Point mutations at the interface between a nanobody and PqqD

The binder covers a surface formed by a strand and a neighbouring helix of the target, pyrroloquinoline quinone biosynthesis protein PqqD from Paenibacillus wynnii. All structures and binding effects described here come from computational prediction, and none from laboratory measurement.

Target sequence: MIISDKIKRKPGLDLTQMDGEWILLDADLCVVTRLNETGGRIVELLDQELTPGELAERLASEYEITLEQAQADLKRYLSTLSEAGLLDKRYEG

Starting nanobody (VHH) sequence: QVQLVQSGGGLVQAGGSLRLSCAASVRISSSDYTGWYRQAPGKQRELVADIIDDDVIRYADSGKGRFTISRDNAKNTVYLQMNRLKPEDTAVYYCHANDPKRRGGDAWGQGTQVTVSS

Modelled complex:
Amino acid sequence: MIISDKIKRKPGLDLTQMDGEWILLDADLCVVTRLNETGGRIVELLDQELTPGELAERLASEYEITLEQAQADLKRYLSTLSEAGLLDKRYEG
Amino acid sequence: QVQLVQSGGGLVQAGGSLRLSCAASVRISSSDYTGWYRQAPGKQRELVADIIDDDVIRYADSGKGRFTISRDNAKNTVYLQMNRLKPEDTAVYYCHANDPKRRGGDAWGQGTQVTVSS
């Protein structure tokens, strides 16, 4: 097992933003996922592999919230995204 | 133990609509998984739609633009609105709930038959 601090979204996802929501097409599973604004932004940023710390700093800056609040929100969203199968399993440690 | 009781199925002509309901015996929180699956004769059970939590909703491509999942956590009930039904939607529909904080704690409804005549 390779231990990694980085996270990345599942390959092959197509993202479209509309009306404050994100529509995510996963052709492998033949499903469409609707995400709220923050969840979709996280998936968009994870086109690159990032650490949770890097991701939290980006969210804190973009949404003008404290780093502590961004970390708490991120923990919840990452857990949800993992449950939805949207994270690359090679990075899930 | 969580009990899920389904209602709302039946026979409908193609192009029609049905609304399925699934009532839970315990409170559903915003972080709980709830979803709808279906199984046609001779096929594997497949996802129709689910709510991973209140912020993340998935729909199978087969119901593209026709099905809407929703839930009322205060009423402990999850719904599946099915519009523009096709004969291919004929199946037994099952609701599913899981408390992510509880080990081994998932529950399935009893199943309801949906039959769409052409």

Residues are numbered sequentially along each chain, without an antibody scheme. In the starting model, binder Ile57, Tyr59 and Asp61 form backbone hydrogen bonds with Arg34, Val32 and Cys30 of the target strand, respectively. Binder Ile52, Asp53, Asp55, Val56 and Arg58, all in CDR2, reach the target helix between Tyr77 and Ala84. Each mutant is made from, and compared with, the working design, meaning the best design so far.

The first mutant carries Arg58→Leu. The original arginine rests against target Thr33 and hydrogen bonds to the backbone of target Ala84. As a variant of the working design, the mutant is predicted to be a weaker binder. It cannot be placed on the target with confidence, so its contacts are unknown, but a leucine side chain cannot donate that hydrogen bond, which may explain the loss.

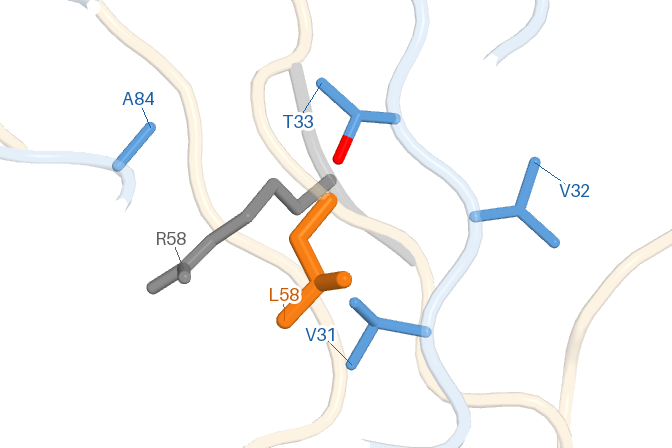
Arg58→Leu laid onto the earlier design's pose, with the old side chain gray, the new one orange, and target Val31, Val32, Thr33 and Ala84 blue. The close-ups each come from a single predicted structure, whose polar contacts are dashed; the text follows the consensus of the predictions, so the two can differ.

Tyr59→Phe removes the hydroxyl from a CDR2 residue that pairs with the backbone of target Val32 and lies against target Arg34. In the model this makes little difference to binding, and tyrosine stays. Phenylalanine keeps both contacts and also packs against Val32, while binder Leu47 and Arg58 gain packing with target Val31 and Ala84, respectively. The hydroxyl seems dispensable.

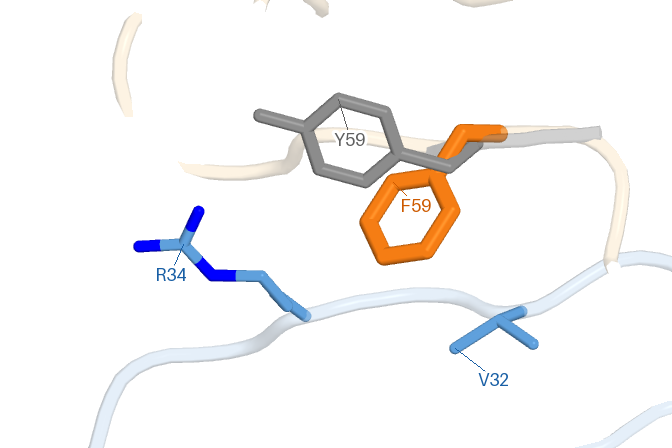
Tyr59→Phe beside target Val32 and Arg34.

Ile57→Tyr alters a CDR2 residue that meets the target through a backbone hydrogen bond with Arg34. Introducing it leaves the predicted affinity about the same, and it is not adopted. The bond persists and the ring now leans on Arg34, apparently adding little to the main-chain pairing. Binder Lys64 also reaches target Val32.

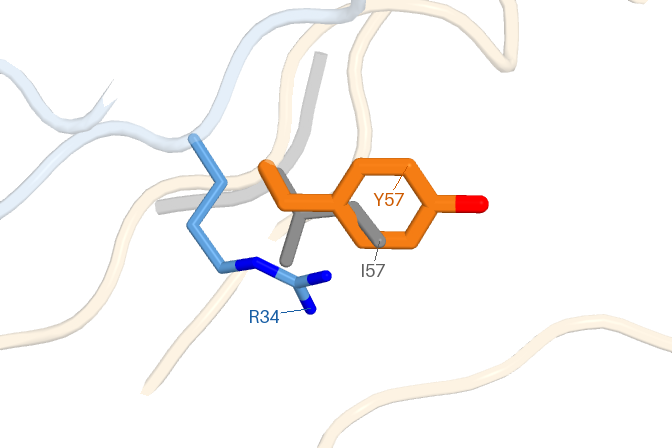
Ile57→Tyr beside target Arg34.

Arg58→Ile puts a branched hydrocarbon in place of the arginine linking target Thr33 and Ala84. With this mutation, the binder is predicted to bind less tightly. No reliable pose emerges. Like leucine, isoleucine lacks the reach and hydrogen bond donors of arginine, suggesting that hydrophobic bulk is an inadequate substitute.

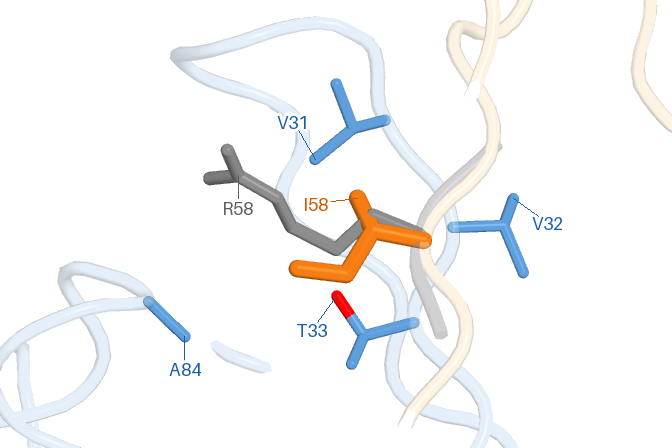
Arg58→Ile laid onto the earlier design's pose, with target Val31, Val32, Thr33 and Ala84.

Val56→Phe enlarges a CDR2 side chain lodged between Leu35 of the target strand and Thr80 of the helix. The mutation undermines the modelled interaction. The binding geometry becomes uncertain, perhaps because a broad, rigid ring fits poorly between strand and helix.

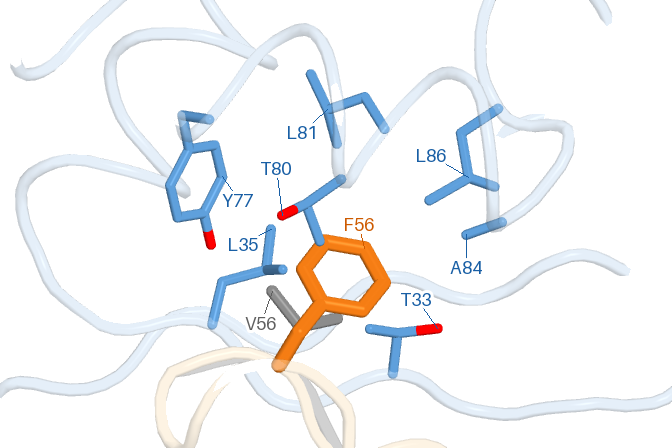
Val56→Phe among target Thr33, Leu35, Tyr77, Thr80, Leu81, Ala84 and Leu86.

Asn98→Arg changes a CDR3 residue that has no consistent contact with the target. Judged against the working design, still the starting sequence, it confers improved predicted binding and is carried forward. Arg98 forms a salt bridge with target Glu83, and binder Lys64 settles against target Val32. The long cationic side chain probably helps by reaching a carboxylate that asparagine does not engage.

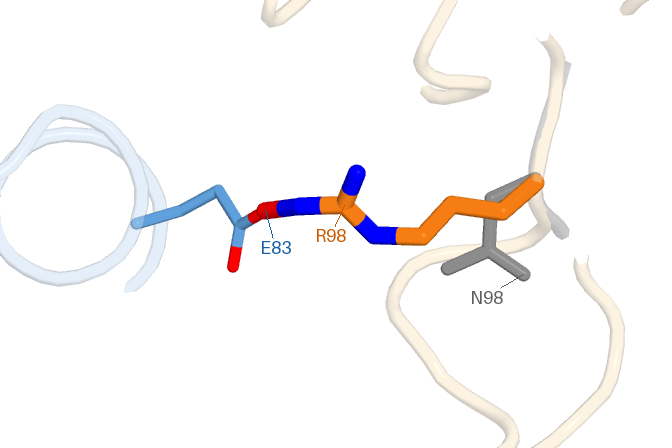
Asn98→Arg beside target Glu83.

Ile52→Val trims one carbon from a CDR2 side chain that now lies against target Thr80 and Glu83. This variant of the working design is computed to be a far weaker binder. It has no dependable pose. Since valine is also hydrophobic and branched, the result suggests that the full length of isoleucine is needed to meet the helix.

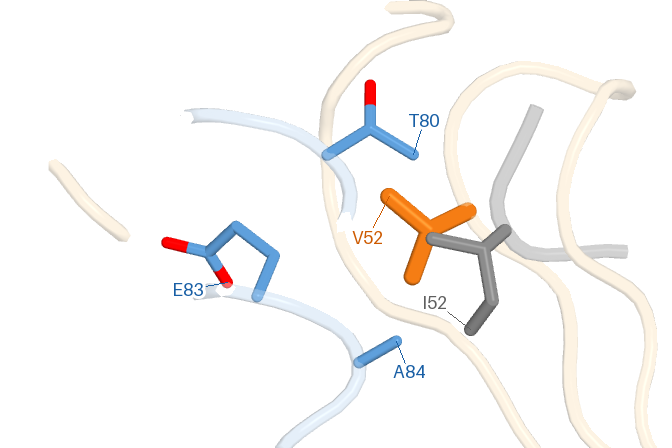
Ile52→Val beside target Thr80, Glu83 and Ala84.

Val56→Asp and Ile57→Glu are made together. The valine touches target Leu35 and Thr80, and the isoleucine pairs with the backbone of target Arg34. By prediction, the pair is a large loss for binding. The model finds no convincing placement. Burying a carboxylate beside Leu35 would plausibly be costly, although the effects of the two mutations cannot be separated.

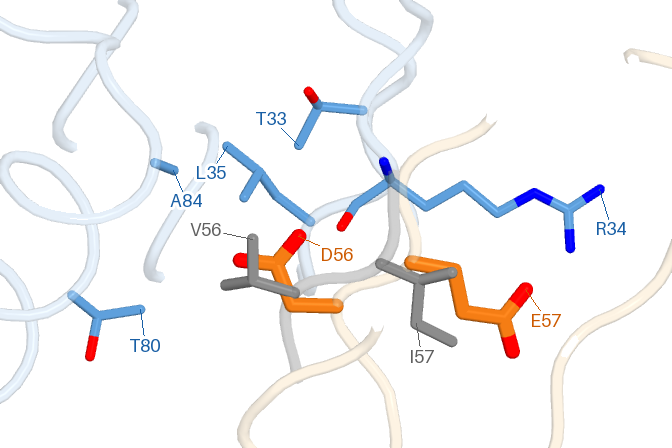
Val56→Asp and Ile57→Glu laid onto the earlier design's pose, with target Thr33, Arg34, Leu35, Thr80 and Ala84.

Tyr59→Phe recurs in the design containing Arg98, where the tyrosine's contact is its backbone bond with target Val32. Introducing it keeps the computed affinity roughly level, so tyrosine remains. The bond survives, and binder Phe59 and Asp61 pack against Val32 as binder Lys64 leaves it. Binder Tyr33 gains packing with target Glu83 while binder Ile52 loses it, and binder Leu47 meets target Val31. Either aromatic ring seems to support the strand pairing.

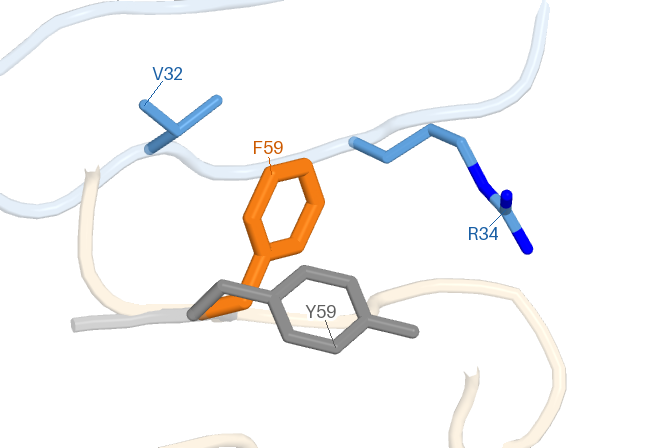
Tyr59→Phe beside target Val32 and Arg34.

Val56→Leu lengthens the aliphatic side chain between target Leu35 and Thr80. With it, the binder is expected to bind more tightly, and the mutant becomes the working design. Leucine retains both contacts and extends to target Thr33 and Ala84. It probably fills the groove better than valine, without the rigid bulk of phenylalanine or the charge of aspartate.

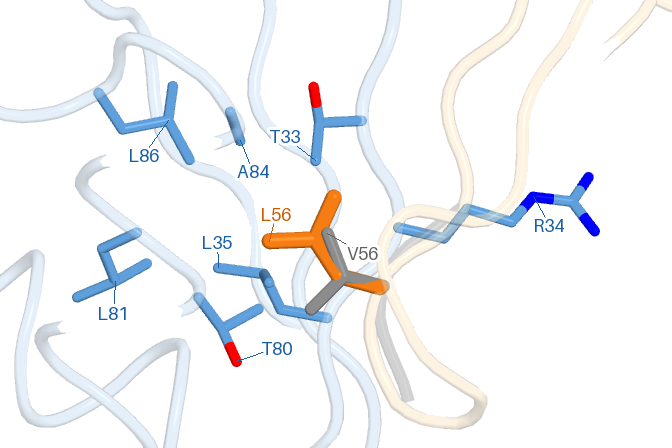
Val56→Leu among target Thr33, Arg34, Leu35, Thr80, Leu81, Ala84 and Leu86.

Ile52→Asn substitutes a polar amide for a side chain that now rests on target Glu83 and Ala84. Owing to this change, the predicted interaction is severely undermined. New contacts cannot be assigned with confidence. As with valine, lost nonpolar packing against the helix is a likely cause.

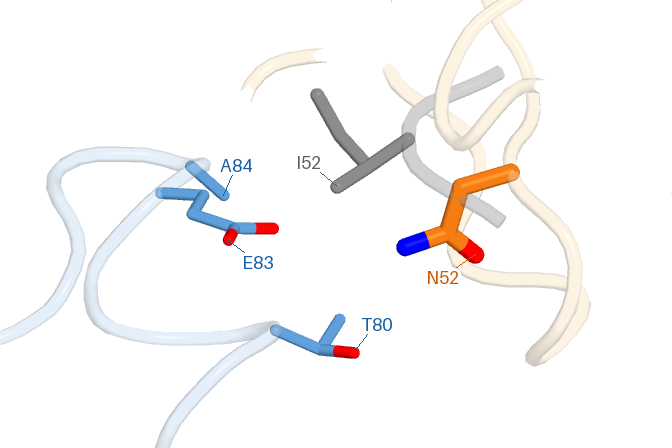
Ile52→Asn beside target Thr80, Glu83 and Ala84.

Arg58→Ser places a small polar residue where arginine touches target Thr33 and bonds to the backbone of target Ala84. Judged against the working design, it confers greatly diminished predicted binding. The complex is left without a trustworthy pose. Serine can donate a hydrogen bond, but is presumably too short to span strand and helix.

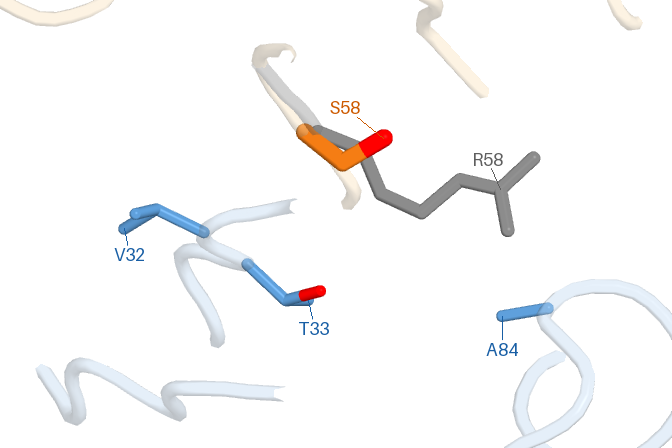
Arg58→Ser laid onto the earlier design's pose, with target Val32, Thr33 and Ala84.

The next mutant combines Tyr33→Arg in CDR1 with Asp55→Leu in CDR2. The tyrosine only grazes target Glu83, while the aspartate touches target Asn36 and forms a salt bridge with target Arg76. As a variant of the working design, this is a stronger predicted binder, and both mutations are kept. Binder Arg33 makes a salt bridge with Glu83. Leu55 exchanges the aspartate's contacts for packing against target Arg76, Tyr77 and Thr80, and binder Asp53 also gains packing with Arg76. Charge pairing, nonpolar coverage of the helix or both could be responsible, as neither mutation is tested alone.

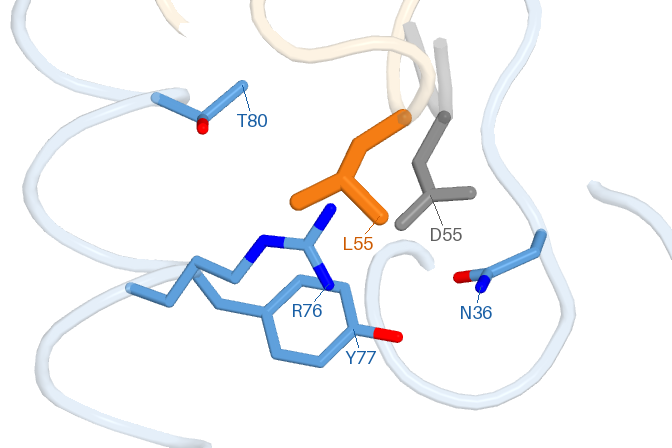
Asp55→Leu beside target Asn36, Arg76, Tyr77 and Thr80.

Ile57→Thr puts a smaller, polar side chain on the residue paired with the backbone of target Arg34. In the model it is a gain for binding, and it joins the working design. Threonine makes the same backbone bond and nothing new, so the contacts leave the gain unexplained.

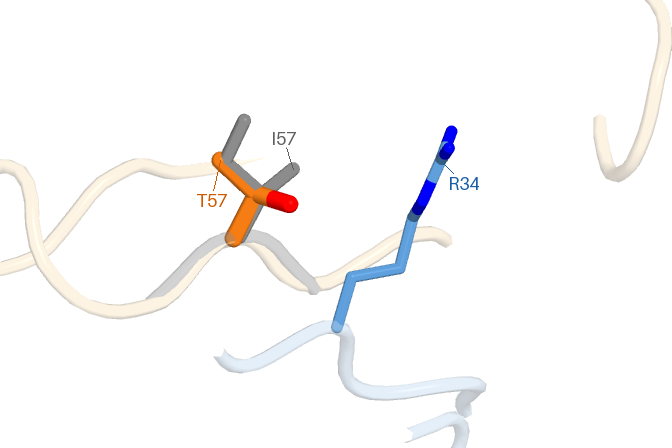
Ile57→Thr beside target Arg34.

Ile52→His brings an imidazole ring to a position that now contacts target Thr80, Glu83 and Ala84. Introducing it sharply lowers the predicted affinity. Histidine still touches Thr80 and Ala84, but both it and binder Pro100 lose Glu83. Binder Asp53 loses its backbone hydrogen bond to target Arg76, and binder Arg58 its bond to Ala84, while binder Leu55 gains a backbone bond with target Asn36. The ring may be nudging CDR2 out of position on the helix.

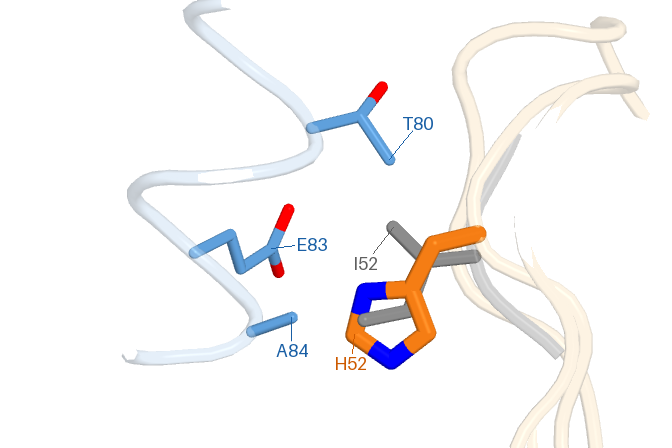
Ile52→His beside target Thr80, Glu83 and Ala84.

Leu56→Glu introduces a carboxylate where leucine contacts target Thr33, Leu35, Thr80 and Ala84. With this mutation, the binder is predicted to bind far less tightly. No well-defined complex results. A charge is probably costly to desolvate in this largely nonpolar groove, in keeping with the double mutant containing Asp56.

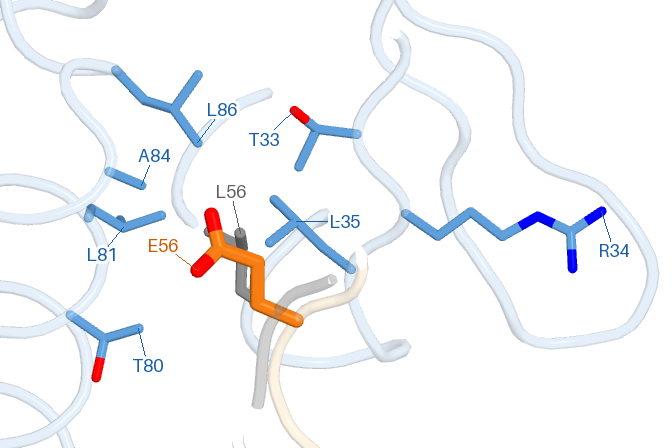
Leu56→Glu among target Thr33, Arg34, Leu35, Thr80, Leu81, Ala84 and Leu86.

The best design overall carries Tyr33→Arg, Asp55→Leu, Val56→Leu, Ile57→Thr and Asn98→Arg. It is predicted to bind far better than the starting nanobody, with moderate confidence in the modelled interface.

Final sequence: QVQLVQSGGGLVQAGGSLRLSCAASVRISSSDRTGWYRQAPGKQRELVADIIDDLLTRYADSGKGRFTISRDNAKNTVYLQMNRLKPEDTAVYYCHARDPKRRGGDAWGQGTQVTVSS

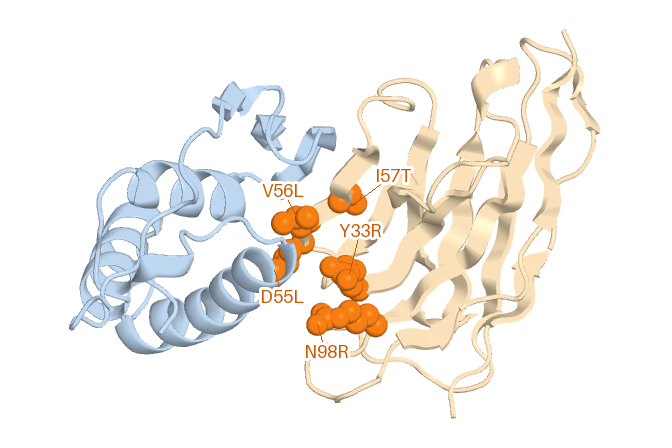
The whole final complex, with the target pale blue, the binder pale orange, and side chains that differ from the start as orange spheres.

The predictions favour a binder that pairs its backbone with target Cys30, Val32 and Arg34 while fitting side chains closely against the adjacent helix. The pairing positions allow some variety: binder position 59 accepts tyrosine or phenylalanine, and position 57 accepts isoleucine or tyrosine but does best with threonine. Positive charge near target Glu83 is favoured, as binder Arg98 shows on its own, whereas binder Arg33 and the helix-packing Leu55 are supported only as a pair.

Binder positions 52, 56 and 58 appear to carry the interface. The predictions favour isoleucine at 52 against the helix, leucine at 56 in the groove, and arginine at 58 reaching from target Thr33 to the backbone of target Ala84. They argue against shorter or polar replacements at 52, an aromatic ring or negative charge at 56, and aliphatic or small polar side chains at 58.